# Side-chain swaps in a nanobody against a GvpL/GvpF family protein

The target is a GvpL/GvpF family gas vesicle protein from an unclassified Rhodococcus.

Target sequence, possibly a single domain: MRTIVTNTGTWVYAVVGDGPIDADLPPGVAGERVRVIEAAGLTAVVGSVPFDTFGDEALHRNLEKADWLDDVARVHDGVVGAVAHTADTVPMRLATVYSDDDHVRATLSARRTAFDTALRRIAGRAEWGVRGRYVVAS

Starting nanobody, numbered sequentially like the target: EVKLVESGGGLVQPGGSLRLSCAASGSDSSMEQMGWYRQTPGKQRDLVADIYKSGSTNYGDSVKGRFTISRDNTKNTVYLQMNSLKPEDTAVYYCYGLTRRVRLYWGQGTQVTVSS

Backbone model:
Amino acid sequence: MRTIVTNTGTWVYAVVGDGPIDADLPPGVAGERVRVIEAAGLTAVVGSVPFDTFGDEALHRNLEKADWLDDVARVHDGVVGAVAHTADTVPMRLATVYSDDDHVRATLSARRTAFDTALRRIAGRAEWGVRGRYVVAS
Amino acid sequence: EVKLVESGGGLVQPGGSLRLSCAASGSDSSMEQMGWYRQTPGKQRDLVADIYKSGSTNYGDSVKGRFTISRDNTKNTVYLQMNSLKPEDTAVYYCYGLTRRVRLYWGQGTQVTVSS
Repeated sequence: MRTIVTNTGTWVYAVVGDGPIDADLPPGVAGERVRVIEAAGLTAVVGSVPFDTFGDEALHRNLEKADWLDDVARVHDGVVGAVAHTADTVPMRLATVYSDDDHVRATLSARRTAFDTALRRIAGRAEWGVRGRYVVAS
Repeated sequence: EVKLVESGGGLVQPGGSLRLSCAASGSDSSMEQMGWYRQTPGKQRDLVADIYKSGSTNYGDSVKGRFTISRDNTKNTVYLQMNSLKPEDTAVYYCYGLTRRVRLYWGQGTQVTVSS
């Protein structure tokens, strides 16, 4: 039997300027391999998620259940934490899902300046004695 | 670390009103989202309402039009105004909060009982 992945979206965990080593990243919210995509000099940390669970309506219904929220928040935070150990990291809000990787790339390009500004503010805060500590979840 | 403290629960007659409050305190207690889930015996917690730092809100279908969520960002406090209460609203109400890093926190719960 062959698994056919015909309707998936792209869940975004974080954006970084300097790419992380994705071989060390934990599995994502759907148990998927967490991977990276690049555009406009930025790197997005992402995972492929099935639309039947993570599509707009299904996602809204699932988030209404606290156990589901607990599970995905924990996994999402774990991925962001792993990335933040190695790079200045802009974490994305929970449930940031795009229809495909190209829409993520388009967003990185369209919002390049905003992401660059956020990344520079993180680095500047490290100058206050809070360095590289962009909220590493324990 | 963050601590959430709920208040305002209690016993009220059908048709009555209650106001719940939940304050977040501790280091890095600025919350991106705050809100309420509720639990009746034998069921998991279900969304009542939540509110983003921006003021955007979501409501569960069974409470739309009767409950109003609001927040005071300077106090990291969320409020739930519950009007036209029904016996079906009887539950333990749990405050929750999500930081920008998607760290999830729950309060200890406060009982709301709607009964004659």

All structures and binding outcomes here come from computed models of the complex, and none is measured.

## Tyr52Phe + Arg100Asp

In the starting binder, Tyr52 of CDR2 rests against the target's Arg93, and Arg100 of CDR3 hydrogen-bonds to the target's Tyr134. This candidate is predicted to bind far more weakly than the start, which stays as the current lead.

The model finds no reliable placement for it. Removing a hydroxyl and reversing a charge could each be responsible, and the pair cannot separate them.

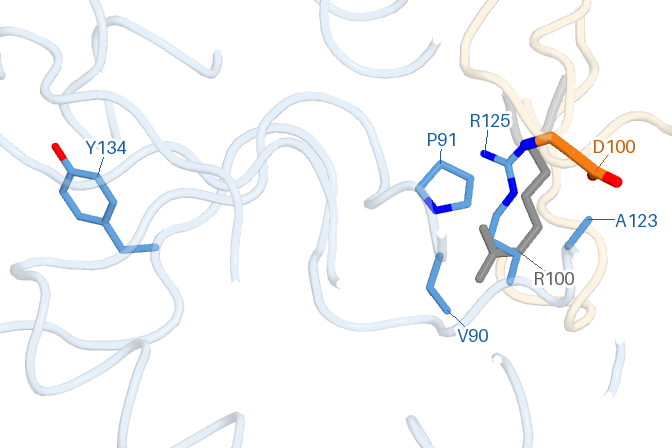
Arg100Asp is shown with target Pro91, Arg125 and Tyr134, with the old side chain gray, the new one orange and target residues blue. The close-ups each come from a single predicted structure, whose polar contacts are dashed; only those that persist from model to model count as bonds in the text.

## Asp28Glu + Asn58Arg

Neither Asp28 in CDR1 nor Asn58 in CDR2 keeps a steady contact with the target. With both swapped, predicted affinity increases, and this candidate becomes the current lead.

Glu28 lies against the target's Arg131, while Arg58 grazes its His60 and Leu63. Both side chains are longer, so extra reach may help, although neither swap can take the credit alone.

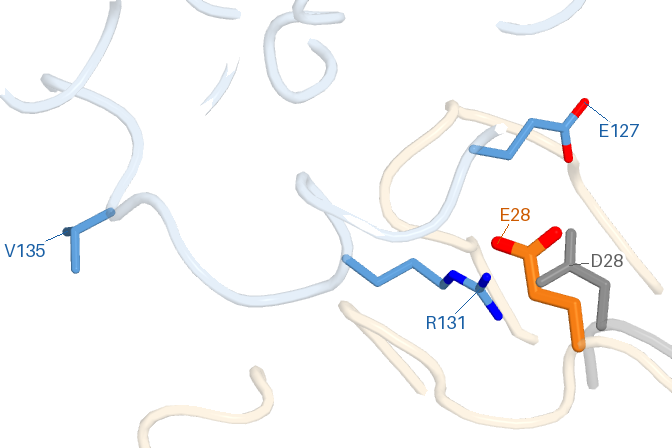
Asp28Glu is shown with target Glu127, Arg131 and Val135.

## Tyr59Phe + Tyr96Met

The binder's Tyr59 in CDR2 has no lasting contact, and Tyr96 at the base of CDR3 leans on the target's Leu69. If tested, this pair is expected to come out ahead of the current lead, so both swaps are carried forward.

Phe59 brushes the target's Glu64, Met96 only skims Leu69, and the binder's Val102 loses a contact with target Arg93. These contacts do not explain the gain.

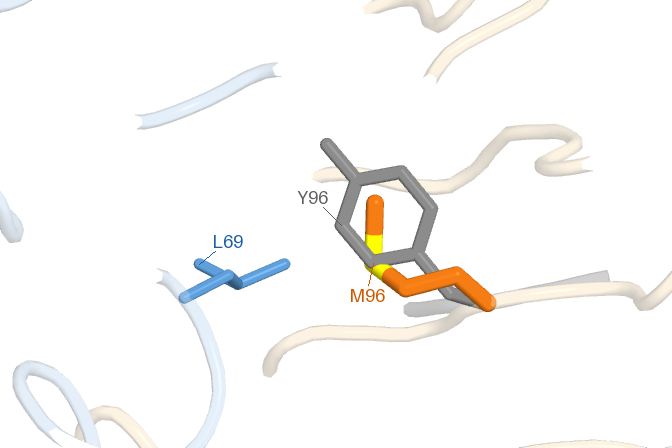
Tyr96Met is shown with target Leu69.

## Glu28Asp + Glu32Ser

In the current lead's model, Glu28 no longer holds a steady contact, whereas Glu32, also in CDR1, forms a salt bridge with the target's Arg93. Engineered into the lead, these swaps are predicted to loosen binding sharply and are dropped.

Neither new residue engages the target, and the binder's Arg100 and Arg101 both lose their contacts with target Pro91. Serine is short and uncharged, so the missing salt bridge is the likelier cause.

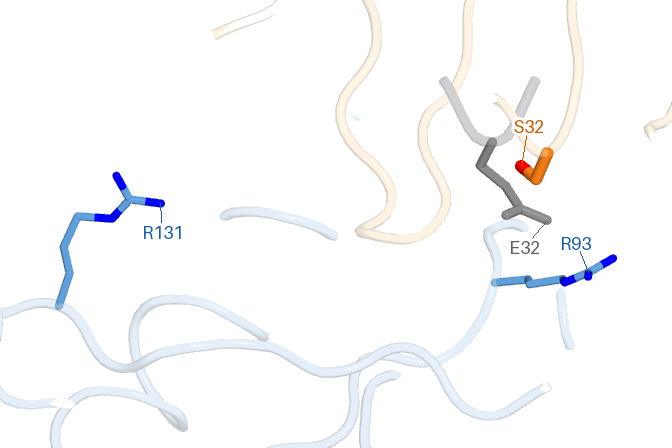
Glu32Ser is shown with target Arg93 and Arg131.

## Glu32Asn + Arg58Gly

These swaps replace the binder's salt-bridge partner for target Arg93 and its light touch on target His60 and Leu63. As modelled, they may render the binder far less potent at binding, and the current lead stands.

No dependable pose emerges. Asparagine can hydrogen-bond but has no charge to pair with arginine, while glycine may also make CDR2 more flexible.

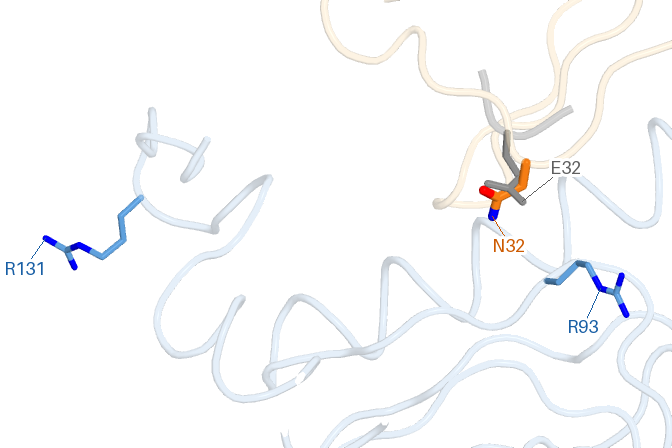
Glu32Asn is shown with target Arg93 and Arg131.

## Glu32Asn + Arg58Asn

Glu32 again gives up its link to target Arg93, while Arg58, beside target His60 and Leu63, returns to its original asparagine. The candidate is expected to bind much more weakly than the current lead and is set aside.

Its placement is again uncertain. Since the starting binder docks with Asn58, suspicion falls mainly on losing the acid at position 32.

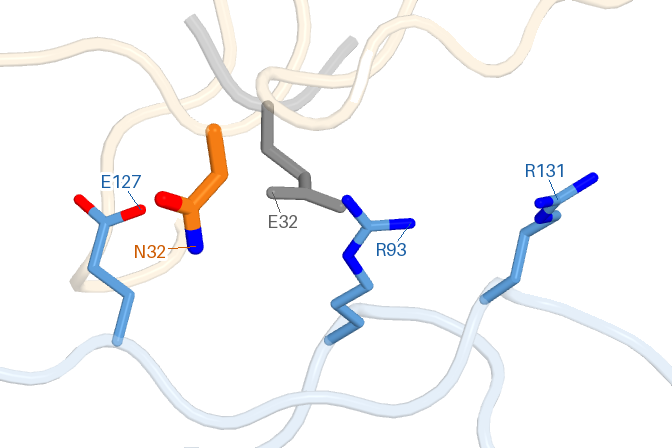
Glu32Asn is shown with target Arg93, Glu127 and Arg131.

## Phe59Tyr + Val102Phe

The binder's Phe59 just reaches target Glu64, and Val102 in CDR3 nestles among target Ala73, His76 and Leu94. Predicted affinity falls steeply, so the current lead is kept.

Tyr59 makes no steady contact. Phe102 lies on target Met92 and Arg93 instead, and the binder's Arg100 and Arg101 lose hold of target Pro91. The ring is probably too large for valine's niche and disturbs the neighboring residues.

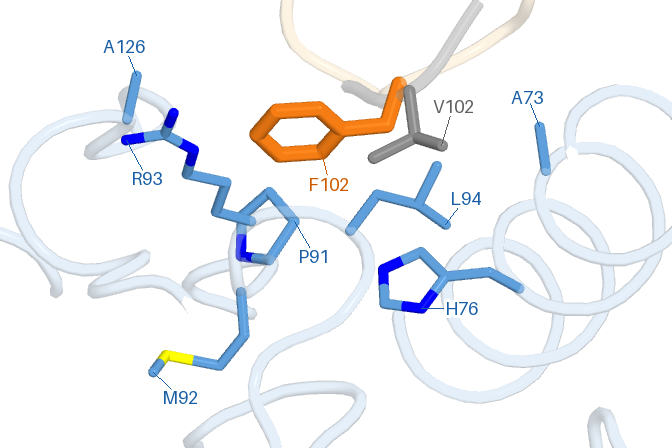
Val102Phe is shown with target Ala73, His76, Met92, Arg93 and Leu94.

## Lys53Asn + Val102Leu

Lys53 in CDR2 has no regular target partner, while Val102 fills the niche formed by target Ala73, His76 and Leu94. If tested, this candidate is predicted to finish far behind the current lead, and it is not kept.

The model cannot place it with confidence. Leucine is hydrophobic like valine, but it is longer and branches farther from the backbone, which may spoil a close fit. Asn53 could also contribute.

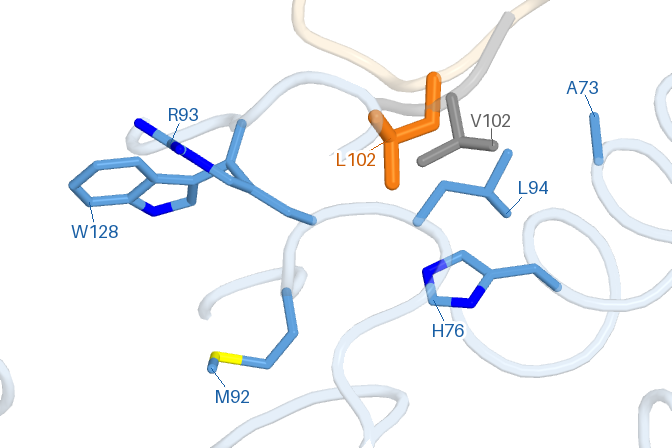
Val102Leu is shown with target Ala73, His76 and Leu94.

## Arg58Tyr + Arg100His

The binder's Arg58 skims target His60 and Leu63, and in the current lead Arg100 hydrogen-bonds to the backbone of target Pro91. Together, the swaps are expected to loosen binding greatly, and neither is retained.

Tyr58 rests on target His60 and hydrogen-bonds to it. His100 bonds to the backbone of target Ala123 instead, and the binder's Arg101 slips off Pro91. The new contacts apparently do not make up for losing the hold on that loop.

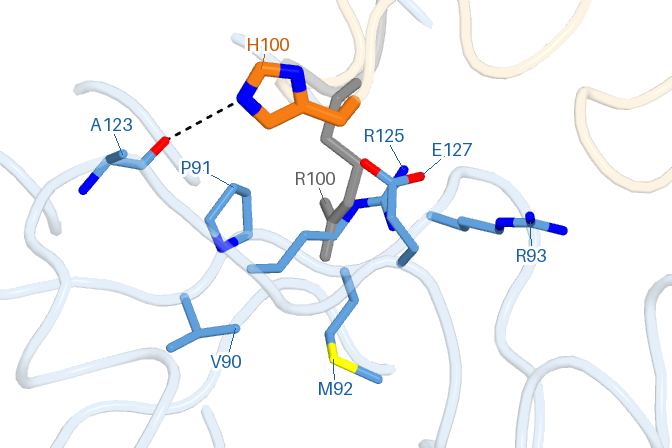
Arg100His is shown with target Pro91, Ala123 and Arg125.

## Leu98Ile + Val102Leu

Both CDR3 residues touch the target's Leu94, and Val102 also meets its Ala73 and His76. The pair is predicted to make the binder much less potent, so the current lead remains.

No convincing complex emerges. Both swaps preserve hydrophobic character while moving a branch point, which suggests that shape matters around Leu94.

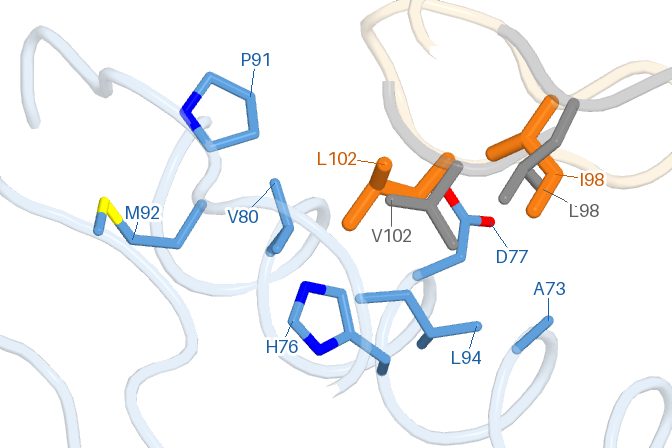
Leu98Ile + Val102Leu is shown with target Ala73, His76 and Leu94.

## Phe59Met + Arg101Lys

The binder's Phe59 brushes target Glu64. Arg101 in CDR3 forms a salt bridge with target Asp77, hydrogen-bonds to its backbone, and lies against target Val80 and Pro91. This candidate is expected to bind far more weakly than the current lead and is discarded.

Met59 has no steady contact, Lys101 only grazes Asp77 and Pro91, and the binder's Arg100 loses its bond to Pro91. Positive charge alone seems insufficient, perhaps because arginine's flat guanidinium group offers more hydrogen bonds and more packing surface.

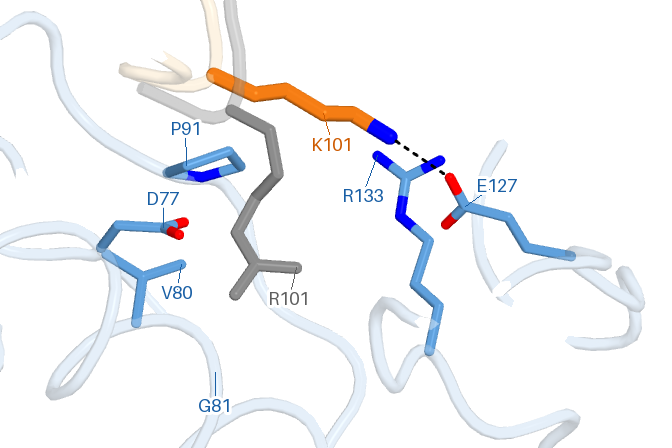
Arg101Lys is shown with target Asp77, Val80 and Pro91.

## Val102Leu + Arg103Asp

Val102 occupies its niche by target Ala73, His76 and Leu94, while its CDR3 neighbor Arg103 lies against target Asp77 in a salt bridge. Computed affinity drops heavily, leaving the current lead in place.

There is no trustworthy pose. Asp103 would put a negative charge beside Asp77, making repulsion plausible, but Leu102 has appeared in other poorly placed candidates and clouds the cause.

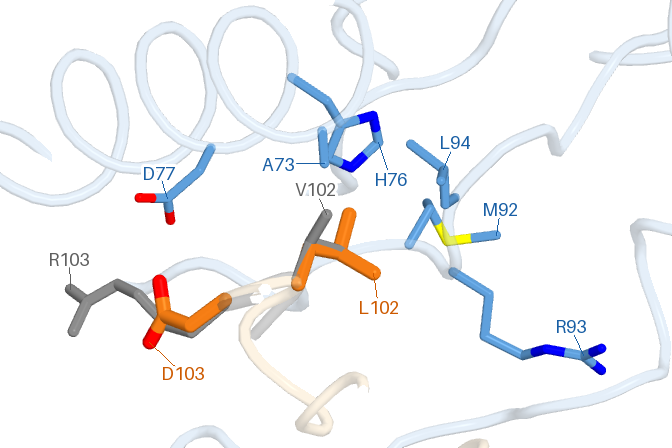
Val102Leu + Arg103Asp, laid onto the earlier design's pose, is shown with target His76, Asp77 and Leu94.

## Leu98Asp + Val102Tyr

The binder's Leu98 and Val102 share target Leu94, with Val102 also touching Ala73 and His76. If tested, this candidate is expected to trail the current lead by a wide margin, and it goes no further.

The binder docks differently, with Asp98 forming a salt bridge to target Arg111 and Tyr102 lying on target Val90, Ala114, Phe115 and Ala118. A charge and a large ring probably do not suit the original hydrophobic patch. New contacts in another pose need not mean a better design.

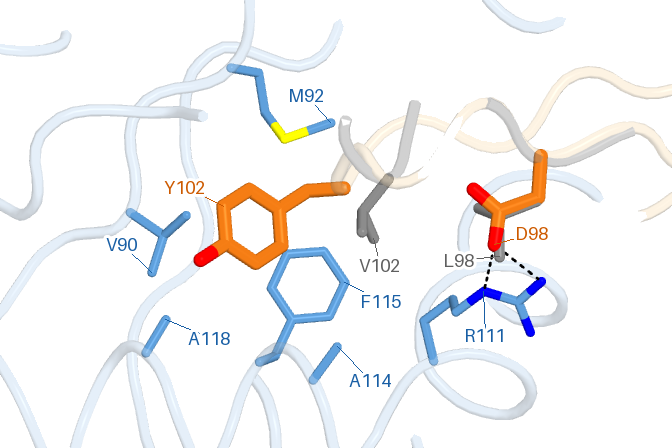
Leu98Asp + Val102Tyr is shown with target Val90, Arg111, Ala114, Phe115 and Ala118, with the old binder laid onto the new pose.

## Arg58Leu + Arg101His

The binder's Arg58 lightly touches target His60 and Leu63, while Arg101 spans target Asp77, Val80 and Pro91. Built into the current lead, the swaps are predicted to weaken binding severely and are left out.

The model settles on no reliable pose. Histidine is shorter than arginine and mostly neutral, so it probably cannot span the same partners. The effect of Leu58 is unresolved.

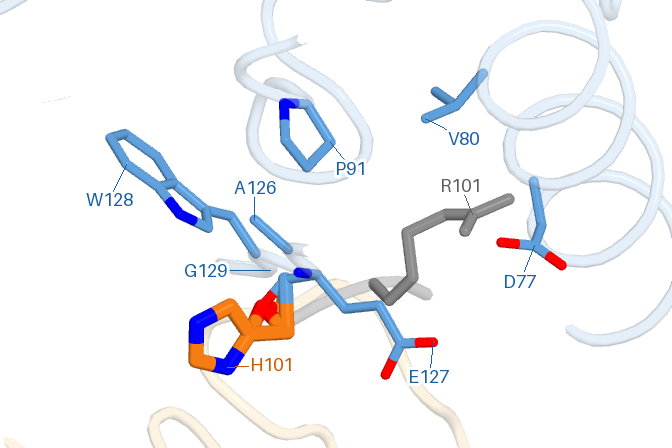
Arg101His is shown with target Asp77, Val80 and Pro91.

## Arg100Glu + Val102Phe

The binder's Arg100 bonds to the backbone of target Pro91, and Val102 sits among target Ala73, His76 and Leu94. As modelled, these swaps may leave the binder far less potent than the current lead, which is retained.

Glu100 finds no steady partner, Phe102 lies along target Pro91, Met92 and Arg93, and the binder's Arg101 loses Pro91. A carboxylate cannot donate a hydrogen bond as arginine does, and the ring again appears too bulky for the niche.

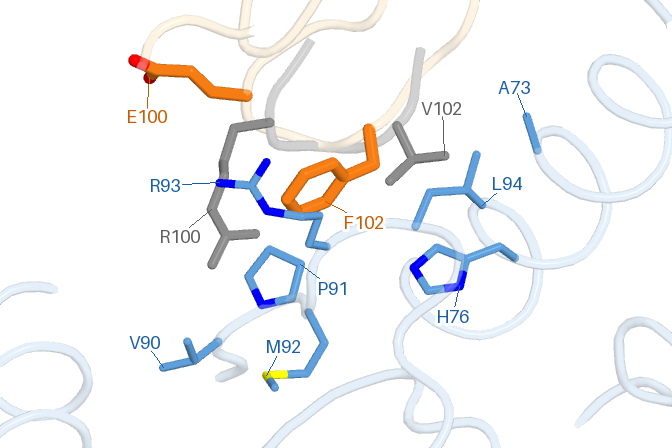
Arg100Glu + Val102Phe is shown with target Pro91, Met92, Arg93 and Leu94.

## Ser30Asn + Tyr52Leu

Ser30 in CDR1 has no steady contact, and Tyr52 rests on target Arg93. This candidate is predicted to show much weaker binding than the current lead and is not adopted.

Neither new residue holds the target, the pose shifts, and the binder's Arg100 and Arg101 lose target Pro91. Leucine lacks a flat face to set against arginine, which may matter. A ring alone is no guarantee, since the candidate with Phe52 and Asp100 also fares poorly.

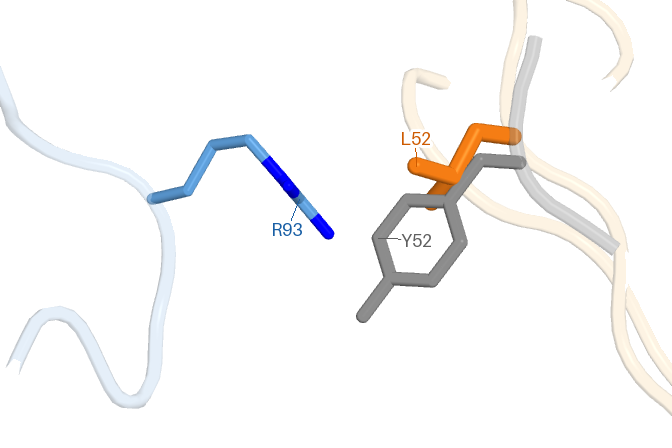
Tyr52Leu is shown with target Arg93.

## Arg101Met + Val102Leu

These adjacent CDR3 residues cover target Asp77, Val80 and Pro91 through Arg101, and Ala73, His76 and Leu94 through Val102. Predicted affinity decreases greatly, and the current lead is unchanged.

No credible placement is found. Methionine keeps a long chain but cannot form the salt bridge, and Leu102 may add a poor fit.

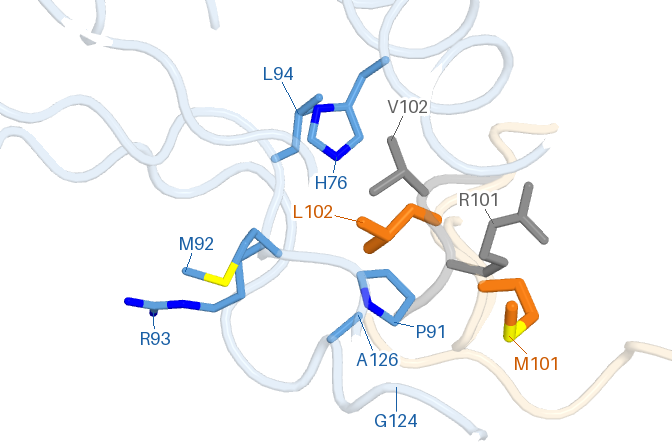
Arg101Met + Val102Leu is shown with target His76, Pro91 and Leu94.

## The final design and what the target favors

The best design overall carries Asp28Glu + Asn58Arg + Tyr59Phe + Tyr96Met. It is predicted to bind better than the start, with moderate confidence in the modelled interface.

Final sequence: EVKLVESGGGLVQPGGSLRLSCAASGSESSMEQMGWYRQTPGKQRDLVADIYKSGSTRFGDSVKGRFTISRDNTKNTVYLQMNSLKPEDTAVYYCMGLTRRVRLYWGQGTQVTVSS

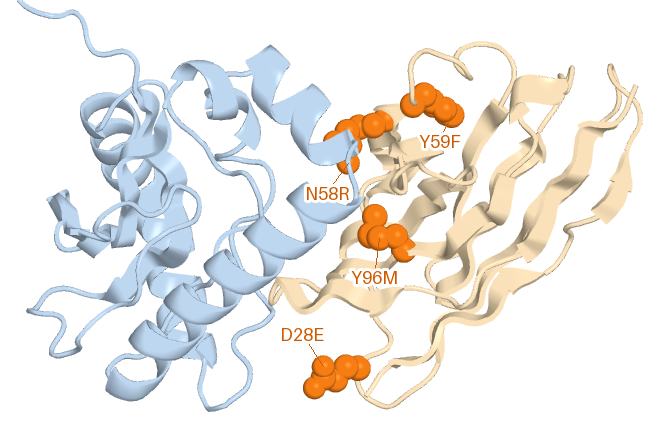
The whole final complex is shown with the target pale blue, the binder pale orange and the side chains that differ from the start as orange spheres.

The predictions favor changing the margins of this interface while preserving its center. None of the four retained residues makes a firm contact in the final model. Because swaps always come in pairs, preferences at single positions remain inferences.

In CDR3, the models favor Arg101 and Arg103 for the target's Asp77, and Arg100 to donate a hydrogen bond to its Pro91 backbone. Small, hydrophobic Val102 suits the niche at target Ala73, His76 and Leu94, with binder Leu98 alongside. The target's Arg93 appears to want an acid at binder position 32 and tyrosine at 52.

The rest of the interface lies along target residues 63 to 73. Binder Tyr37, Gln44, Arg45, Leu47 and Trp106 provide packing and hydrogen bonds there, mostly to the backbone, and Leu104 adds hydrophobic contact. These positions are never swapped, so their tolerance is unknown.

The predictions argue against enlarging Val102, neutralizing Glu32, replacing Leu98 or Tyr52, or exchanging the three CDR3 arginines, even for lysine at 101. Losing contact with the target's Pro91 repeatedly accompanies much weaker predicted binding.